Our target is a PqqD family protein from Nocardioides. The site we are looking at is a largely helical surface with adjoining loops, where hydrophobic side chains sit among charged and polar ones.

Here is the target sequence: MRCSDGGVTVSLIERASDVAWVDDQTRVVVLRLGHLADLPLVLEGSAAAIWRLLEVGTSQLTLVRIIADMFNLSSSEVEGDVNRFLDSAEQAGVISRMQSE

And here is the starting binder, an antibody Fv: VH: EVQLQESGPSLVKPSQTLSLTCSVTGDPVTSSQNSWIRKFPGNKLEYMGYISKSGSTTYHPSLKSRISITRDTSKNQYYLQLNSVTTEDTATYYCARGNLDYWGQGTSVTVSS VL: DIVLTQSPATLSVTPGDSVSLSCRASQSIDEFLHWYQQKSHESPRLLIKYAFLRMSGIPSRFSGSGSGTDFTLSINSVETEDFGMYFCQQDGNDNETFGGGTKLEIK

Predicted complex (target, then binder):
């Protein structure tokens, strides 16, 4: 038996093309290469892990699954935090979302 | 360091229940998901099912009517019961943990008259 | 059930060769495809999670790629300890399944 989908939107997430970063294995420091001086974004814990995973563009669903696995938690336990980080990173201009529909 | 060790009978008669034990050392059995996998003659692997951190179980549909996975937190063990076995249940049985990061050594079980 | 078809069934190579092993899924499983090595008389060993993540302690000559239905495990410059069986496994739904395996053997 197959369920009919009503049109599923999949957002592919990738690092913005105009950023530089340094990864010292404990944290990631990201700087947007804009013409205005911005403070660096410092990523630790799951935020740093997500940044490293975005070397290859991937979906929010995949990020949640991998983060849950890394921290030995369920997807429902980490989904909120993952989403909050992605929203903040997008607002800061260091990642982008692409609709695949 | 997490280690898993299977134990149980190597020979079971048809129609009987196969009962296997997985002993876990290095972590509490409740701190991760724990699975049973089997490998048939001819190198075919089958994911049989798992027990989650919370104790919820999920089973392969083809086995759902005759499989049971349970655990004993005081002994730090989890168990496989497979009812009404036939010769087609002859396989090497593995316990595994997490997203199959850690595997036991496997135990060979033959179902024969 | 999601069927995973591995090809080739057997791959005969000389140490130093580079090889690619294929795993194809009967329906999309996103990146939820994992690779295992099993040598004779040993338990399976997890090499790659989520199509592309190499596990700690796994040599860099192993790499994985793919998404959706087509997945590849690559071994650059095969070493003598690499011979054995390679299995893919998916957990894109509750009915986790394994591929039939590829045997990597010395030519």
């Amino acid at each position: 038996m197959r369920c009919s989908d009503g049109g599923v939107t999949v957002s592919l997430i990738e690092r913005a093309s105009d950023v530089a970063w340094v990864d010292d294995q404990t944290r990631v420091v990201v700087l947007r290469l804009g013409h205005l001086a911005d403070l660096p974004l410092v990523l630790e814990g799951s935020a740093a892990a997500i940044w490293r995973l975005l070397e290859v563009g991937t979906s929010q669903l995949t990020l949640v699954r991998i983060i849950a696995d890394m921290f030995n938690l369920s997807s429902s336990e980490v989904e909120g935090d993952v989403n909050r980080f992605l929203d903040s990173a997008e607002q800061a201009g260091v990642i982008s979302r692409m609709q695949s529909e | 360091e997490v280690q898993l060790q299977e134990s149980g009978p190597s020979l079971v008669k048809p129609s009987q229940t196969l009962s296997l034990t997985c002993s876990v050392t290095g972590d509490p059995v409740t701190s991760s998901q724990n699975s049973w996998i089997r490998k048939f003659p001819g190198n075919k692997l089958e994911y049989m099912g798992y027990i989650s951190k919370s104790g919820s179980t999920t089973y392969h549909p083809s086995l759902k009517s005759r499989i049971s996975i349970t655990r004993d937190t005081s002994k730090n063990q989890y168990y496989l019961q497979l009812n009404s076995v036939t010769t087609e249940d002859t396989a090497t049985y593995y316990c595994a943990r997490g997203n199959l990061d850690y595997w036991g050594q496997g135990t060979s079980v033959t179902v024969s008259s | 059930d999601i069927v995973l078809t591995q090809s080739p069934a057997t791959l005969s190579v000389t140490p130093g060769d580079s090889v690619s092993l294929s795993c194809r899924a009967s329906q999309s499983i996103d990146e939820f495809l994992h690779w295992y090595q099993q040598k004779s008389h040993e338990s399976p060993r997890l090499l790659i999670k989520y199509a592309f993540l190499r596990m700690s302690g796994i040599p860099s000559r192993f790499s994985g790629s793919g998404s959706g239905t087509d997945f590849t495990l690559s071994i650059n410059s095969v070493e003598t300890e690499d011979f054995g069986m390679y299995f893919c496994q998916q957990d894109g739904n509750d009915n986790e399944t394994f591929g039939g395996g590829t045997k990597l053997e010395i030519k």

I call the heavy chain HC and the light chain LC, and number each sequentially. Every structure and outcome here reflects a computational view of the interface, and none comes from a lab measurement.

At the start, HC touches the target's Asp69 and Asn72, while LC lies along the helix carrying Thr62, Arg65, Ile66 and Asp69. Each variant is made from the current lead and compared with it.

We begin with HC Ser32Tyr, in CDR-H1. According to the prediction, this variant binds better than the starting design, and it becomes the current lead. Serine only grazes target Asn72, whereas tyrosine rests against it, and LC Tyr50 picks up target Thr62. These contacts alone may not explain the gain.

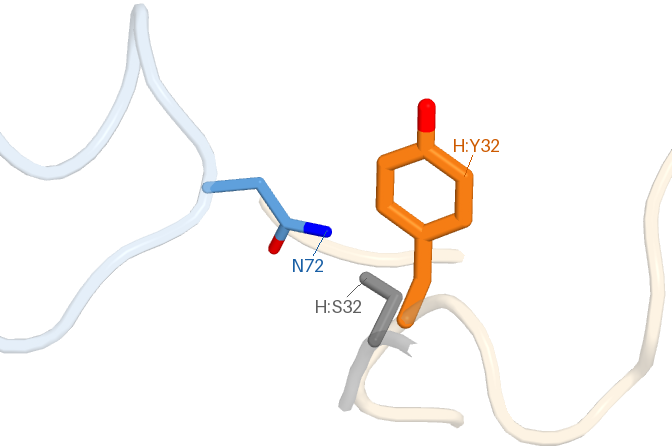
HC Ser32Tyr beside target Asn72, with the old side chain gray, the new one orange and the target blue. Each close-up shows one of several predicted models, with close polar atoms joined by dashes; only those that persist from model to model count as bonds in the text.

With LC Glu31Leu, in CDR-L1, the binder is predicted to bind more avidly, so this mutation is carried forward too. Glutamate hydrogen-bonds to target Thr58 and Thr62; leucine instead lies against Val56 and Ile66. The pose shifts: LC Asp30 takes over Thr62 and LC Phe32 reaches Ile66, while some packing by LC Phe32 and Tyr50 is lost. A nonpolar side chain probably suits this hydrophobic patch better than a charge does.

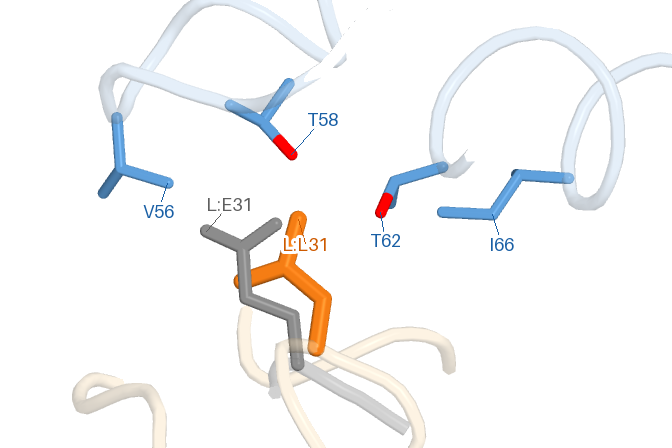
LC Glu31Leu with target Val56, Thr58, Thr62 and Ile66, the old binder overlaid on the new pose.

After HC Lys53His in CDR-H2 and LC Gly92Asp in CDR-L3, the modelled binder holds on more loosely, and neither is kept. The aspartate gains a salt bridge to target Arg65, but histidine loses lysine's hydrogen bond to the target's Asn72 backbone. HC Tyr32 also leaves Asn72, and LC Asp91 comes near the like-charged target Asp69. We cannot separate the two mutations' effects.

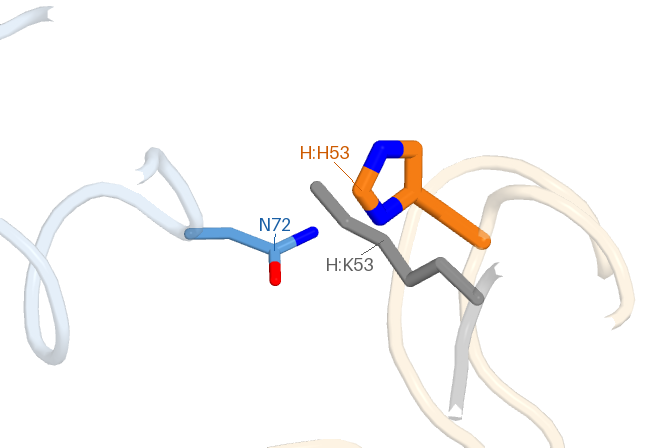
HC Lys53His beside target Asn72.

The LC Tyr50Asn variant, in CDR-L2, is predicted to bind worse than the current lead. Tyrosine covers target Ile66 and Met70 and hydrogen-bonds to Asp69. Asparagine keeps only Ile66, apparently too short to span the rest.

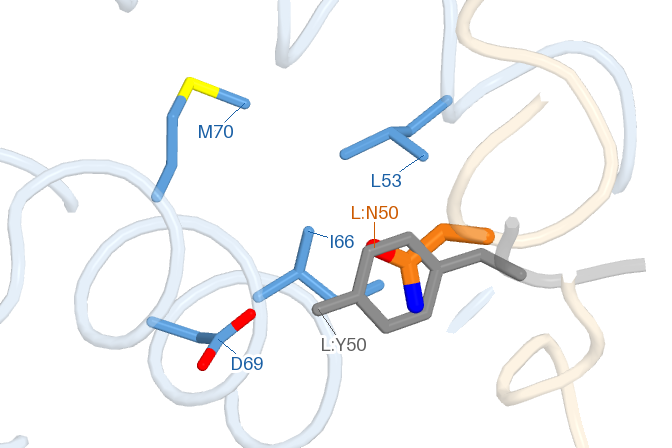
LC Tyr50Asn with target Leu53, Ile66, Asp69 and Met70.

With HC Tyr32Asn, the binder is expected to bind much as before, and tyrosine stays. Asparagine hardly reaches target Asn72, so the ring's packing there seems dispensable, which leaves its earlier advantage over serine unexplained.

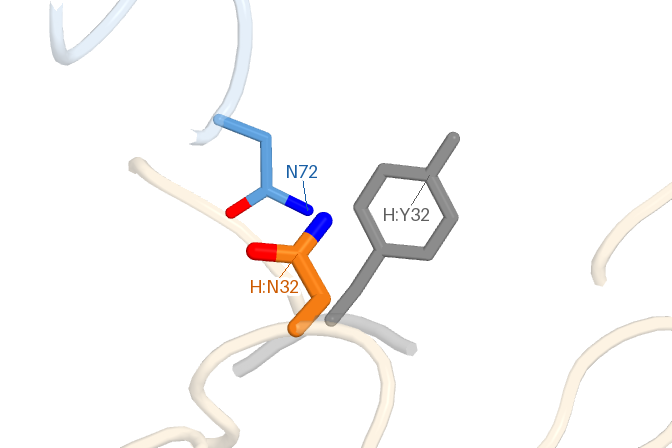
HC Tyr32Asn beside target Asn72.

After LC Phe32Asp, in CDR-L1, the predicted hold is looser than the current lead's. The ring lies across target Thr62, Arg65 and Ile66. Aspartate trades that for a salt bridge to Arg65, and LC Asp30 loses its packing against Thr62. The charge pair seems a poor substitute for broad surface contact.

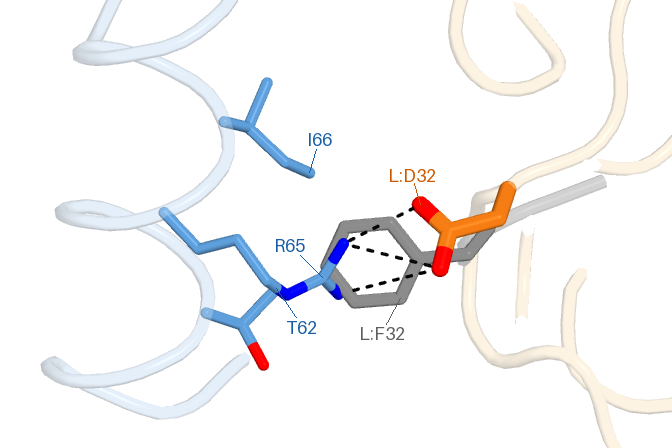
LC Phe32Asp with target Thr62, Arg65 and Ile66.

According to the prediction, the HC Tyr32His variant binds about as well as the current lead, which stays in place. Histidine keeps the packing against target Asn72 and adds a hydrogen bond to it, with no evident benefit.

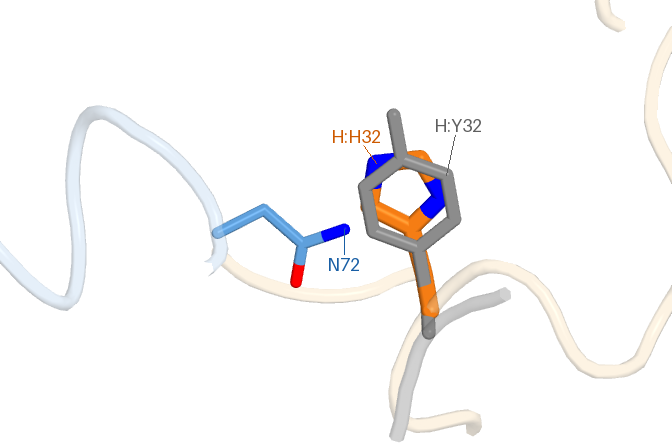
HC Tyr32His beside target Asn72.

With LC Phe32Ser, the binder is expected to bind less avidly. Serine makes no lasting contact where the ring covered target Thr62, Arg65 and Ile66, which again suggests that coverage matters. LC Asp30 also loses packing, and LC Asp91 approaches target Asp69.

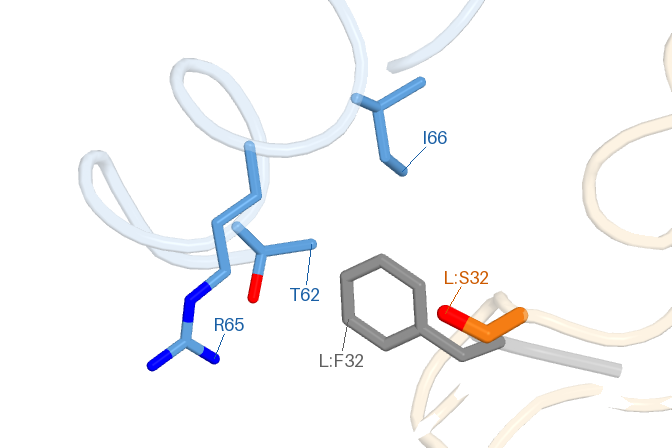
LC Phe32Ser with target Thr62, Arg65 and Ile66.

After LC Phe32Val, the modelled binder holds on far more loosely. Valine merely brushes target Thr62 and Arg65 and misses Ile66. Target Asp69 gains a salt bridge with LC Lys49, but also has LC Asp91 nearby. Hydrophobicity without the ring's reach appears insufficient, though the contacts don't explain why this loss is so large.

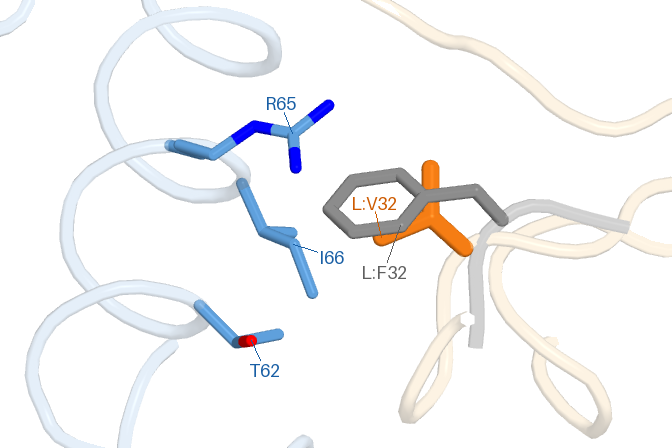
LC Phe32Val with target Thr62, Arg65 and Ile66.

The LC Tyr50Ile variant is predicted to bind far worse than the current lead. Isoleucine keeps target Ile66 but gives up Met70 and the Asp69 hydrogen bond, and LC Leu31 slips off target Val56. A short, branched side chain probably fits this spot poorly.

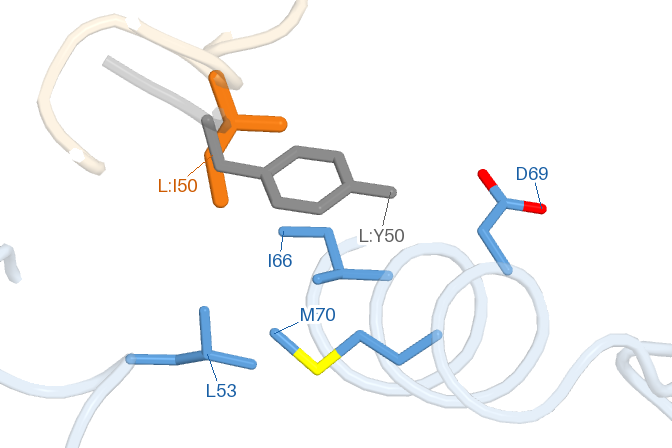
LC Tyr50Ile with target Leu53, Ile66, Asp69 and Met70.

With LC Tyr50Phe, the binder is predicted to bind less avidly, so tyrosine remains. The ring sits against target Ile66 and Asp69, but the hydrogen bond and the Met70 contact are gone. Only the hydroxyl differs, so it may help by bonding or by positioning the ring.

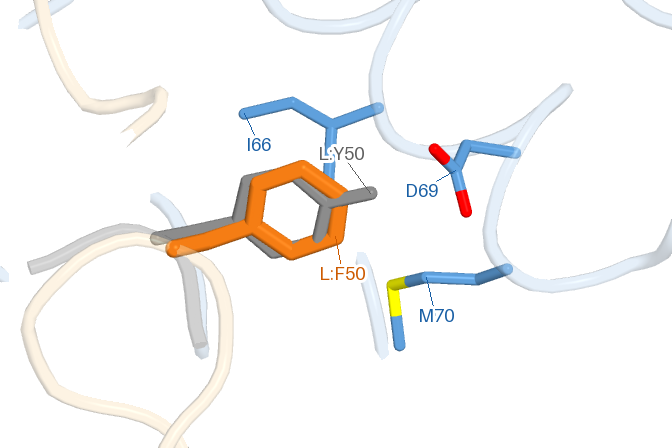
LC Tyr50Phe with target Ile66, Asp69 and Met70.

After LC Phe52Leu and LC Met55Ala, both in CDR-L2, the modelled binder holds on more tightly, and both join the current lead. Leucine keeps target Leu53 and Glu55 but releases Val56, while LC position 55 has no stable contact before or after. LC Leu53 gains target Met70, and LC Tyr50 loses its bond to target Asp69, so that bond seems not to be essential. The loop may settle better, but neither mutation can be credited alone.

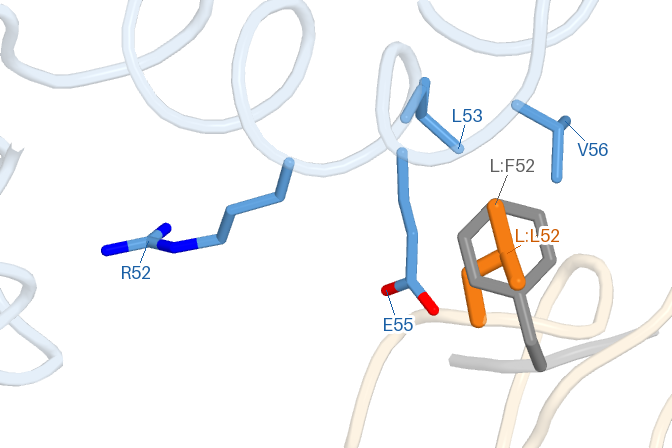
LC Phe52Leu with target Arg52, Leu53, Glu55 and Val56.

The variant combining LC Leu31Tyr with LC Asp91Tyr, in CDR-L3, is predicted to bind far worse. Tyr31 hydrogen-bonds to the target backbone at Leu53 and Val56 and keeps Thr58, but loses leucine's packing against Val56 and Ile66. Tyr91 loses the backbone hydrogen bond to target Arg65, and HC Lys53 its bond to target Asn72. Either mutation, or both, could be responsible.

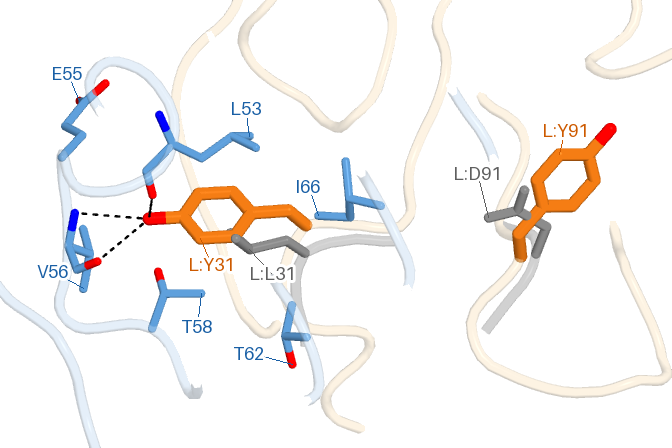
LC Leu31Tyr and LC Asp91Tyr with target Leu53, Glu55, Val56, Thr58, Thr62 and Ile66.

With LC Glu96Gln, in CDR-L3, the binder is expected to bind much as before, and the current lead is unchanged. Neither side chain steadily touches the target, so this charge probably matters little.

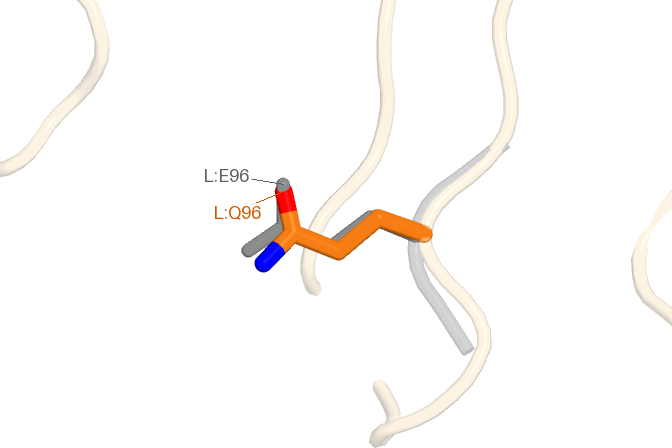
LC Glu96Gln, with no target residue near enough to draw.

After LC Lys49Val, in the framework, the predicted hold is about as tight as the current lead's, and lysine stays. Although it forms a salt bridge with target Asp69 in the starting design, it now only skims Met70. Valine, which makes no steady contact, seems to have little to lose.

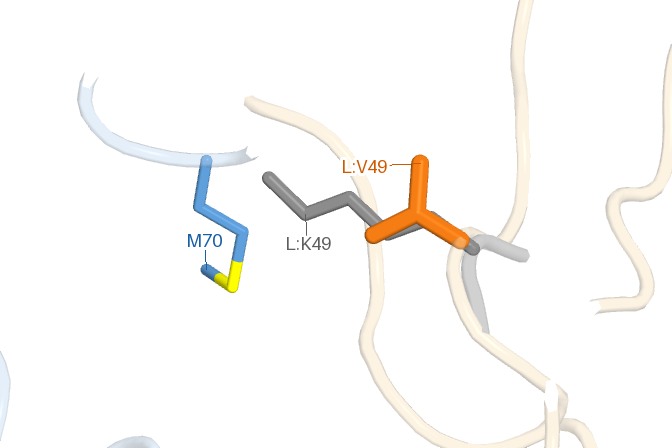
LC Lys49Val near target Met70.

The variant pairing LC Leu31Met with LC Leu53Glu, in CDR-L2, is predicted to bind far worse. Methionine keeps target Val56, Thr58 and Ile66 and adds target Leu53. Glutamate retains target Met70 but exchanges packing against Arg52 and Leu53 for a salt bridge to Arg52. Placing a charge on this hydrophobic patch may be costly, although neither mutation is tested alone.

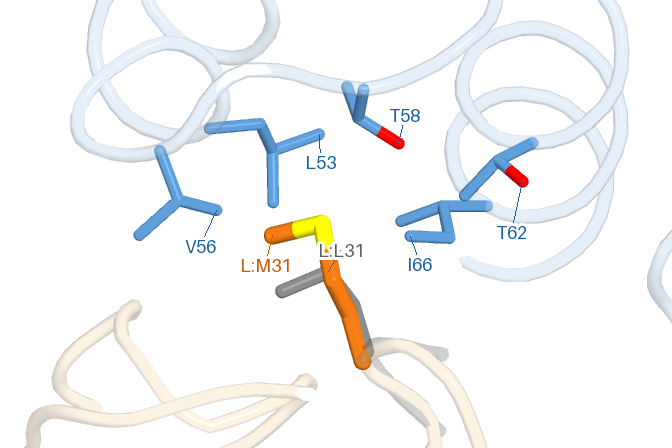
LC Leu31Met with target Leu53, Val56, Thr58, Thr62 and Ile66.

The best design overall therefore carries HC Ser32Tyr with LC Glu31Leu, Phe52Leu and Met55Ala. It is predicted to bind far better than the start, with a confidently modelled interface.

Here is its sequence: VH: EVQLQESGPSLVKPSQTLSLTCSVTGDPVTSYQNSWIRKFPGNKLEYMGYISKSGSTTYHPSLKSRISITRDTSKNQYYLQLNSVTTEDTATYYCARGNLDYWGQGTSVTVSS VL: DIVLTQSPATLSVTPGDSVSLSCRASQSIDLFLHWYQQKSHESPRLLIKYALLRASGIPSRFSGSGSGTDFTLSINSVETEDFGMYFCQQDGNDNETFGGGTKLEIK

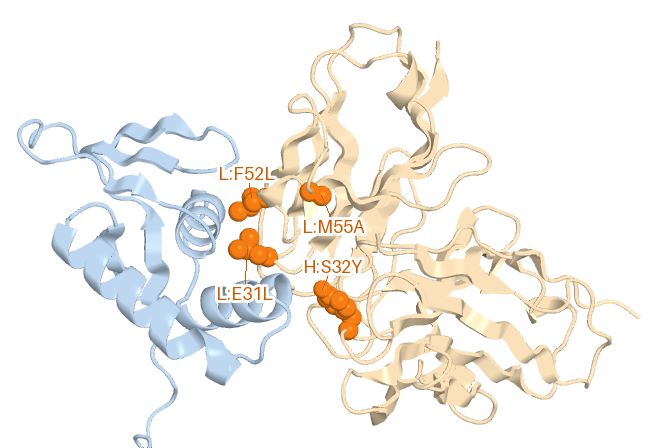
The whole final complex, with the target pale blue, the binder pale orange and the mutated side chains as orange spheres.

So what does this target want? The predictions favor nonpolar coverage of its helical face: leucine at LC 31 against target Val56, Thr58 and Ile66, phenylalanine at LC 32 across target Thr62, Arg65 and Ile66, and tyrosine at LC 50 over target Ile66 and Met70. Leucines at LC 52 and 53 extend that coverage around target Leu53, though their support comes only from paired mutations.

Around this core, the favored design keeps hydrogen bonds from LC Asp30 to target Thr62, LC Asp91 to Arg65, HC Asn99 to Asp69, and HC Ser31 and Lys53 to Asn72. At HC 32, tyrosine, histidine and asparagine fare about equally. The predictions argue against shrinking the aromatics at LC 32 and 50, and against giving up packing for a new salt bridge or hydrogen bond.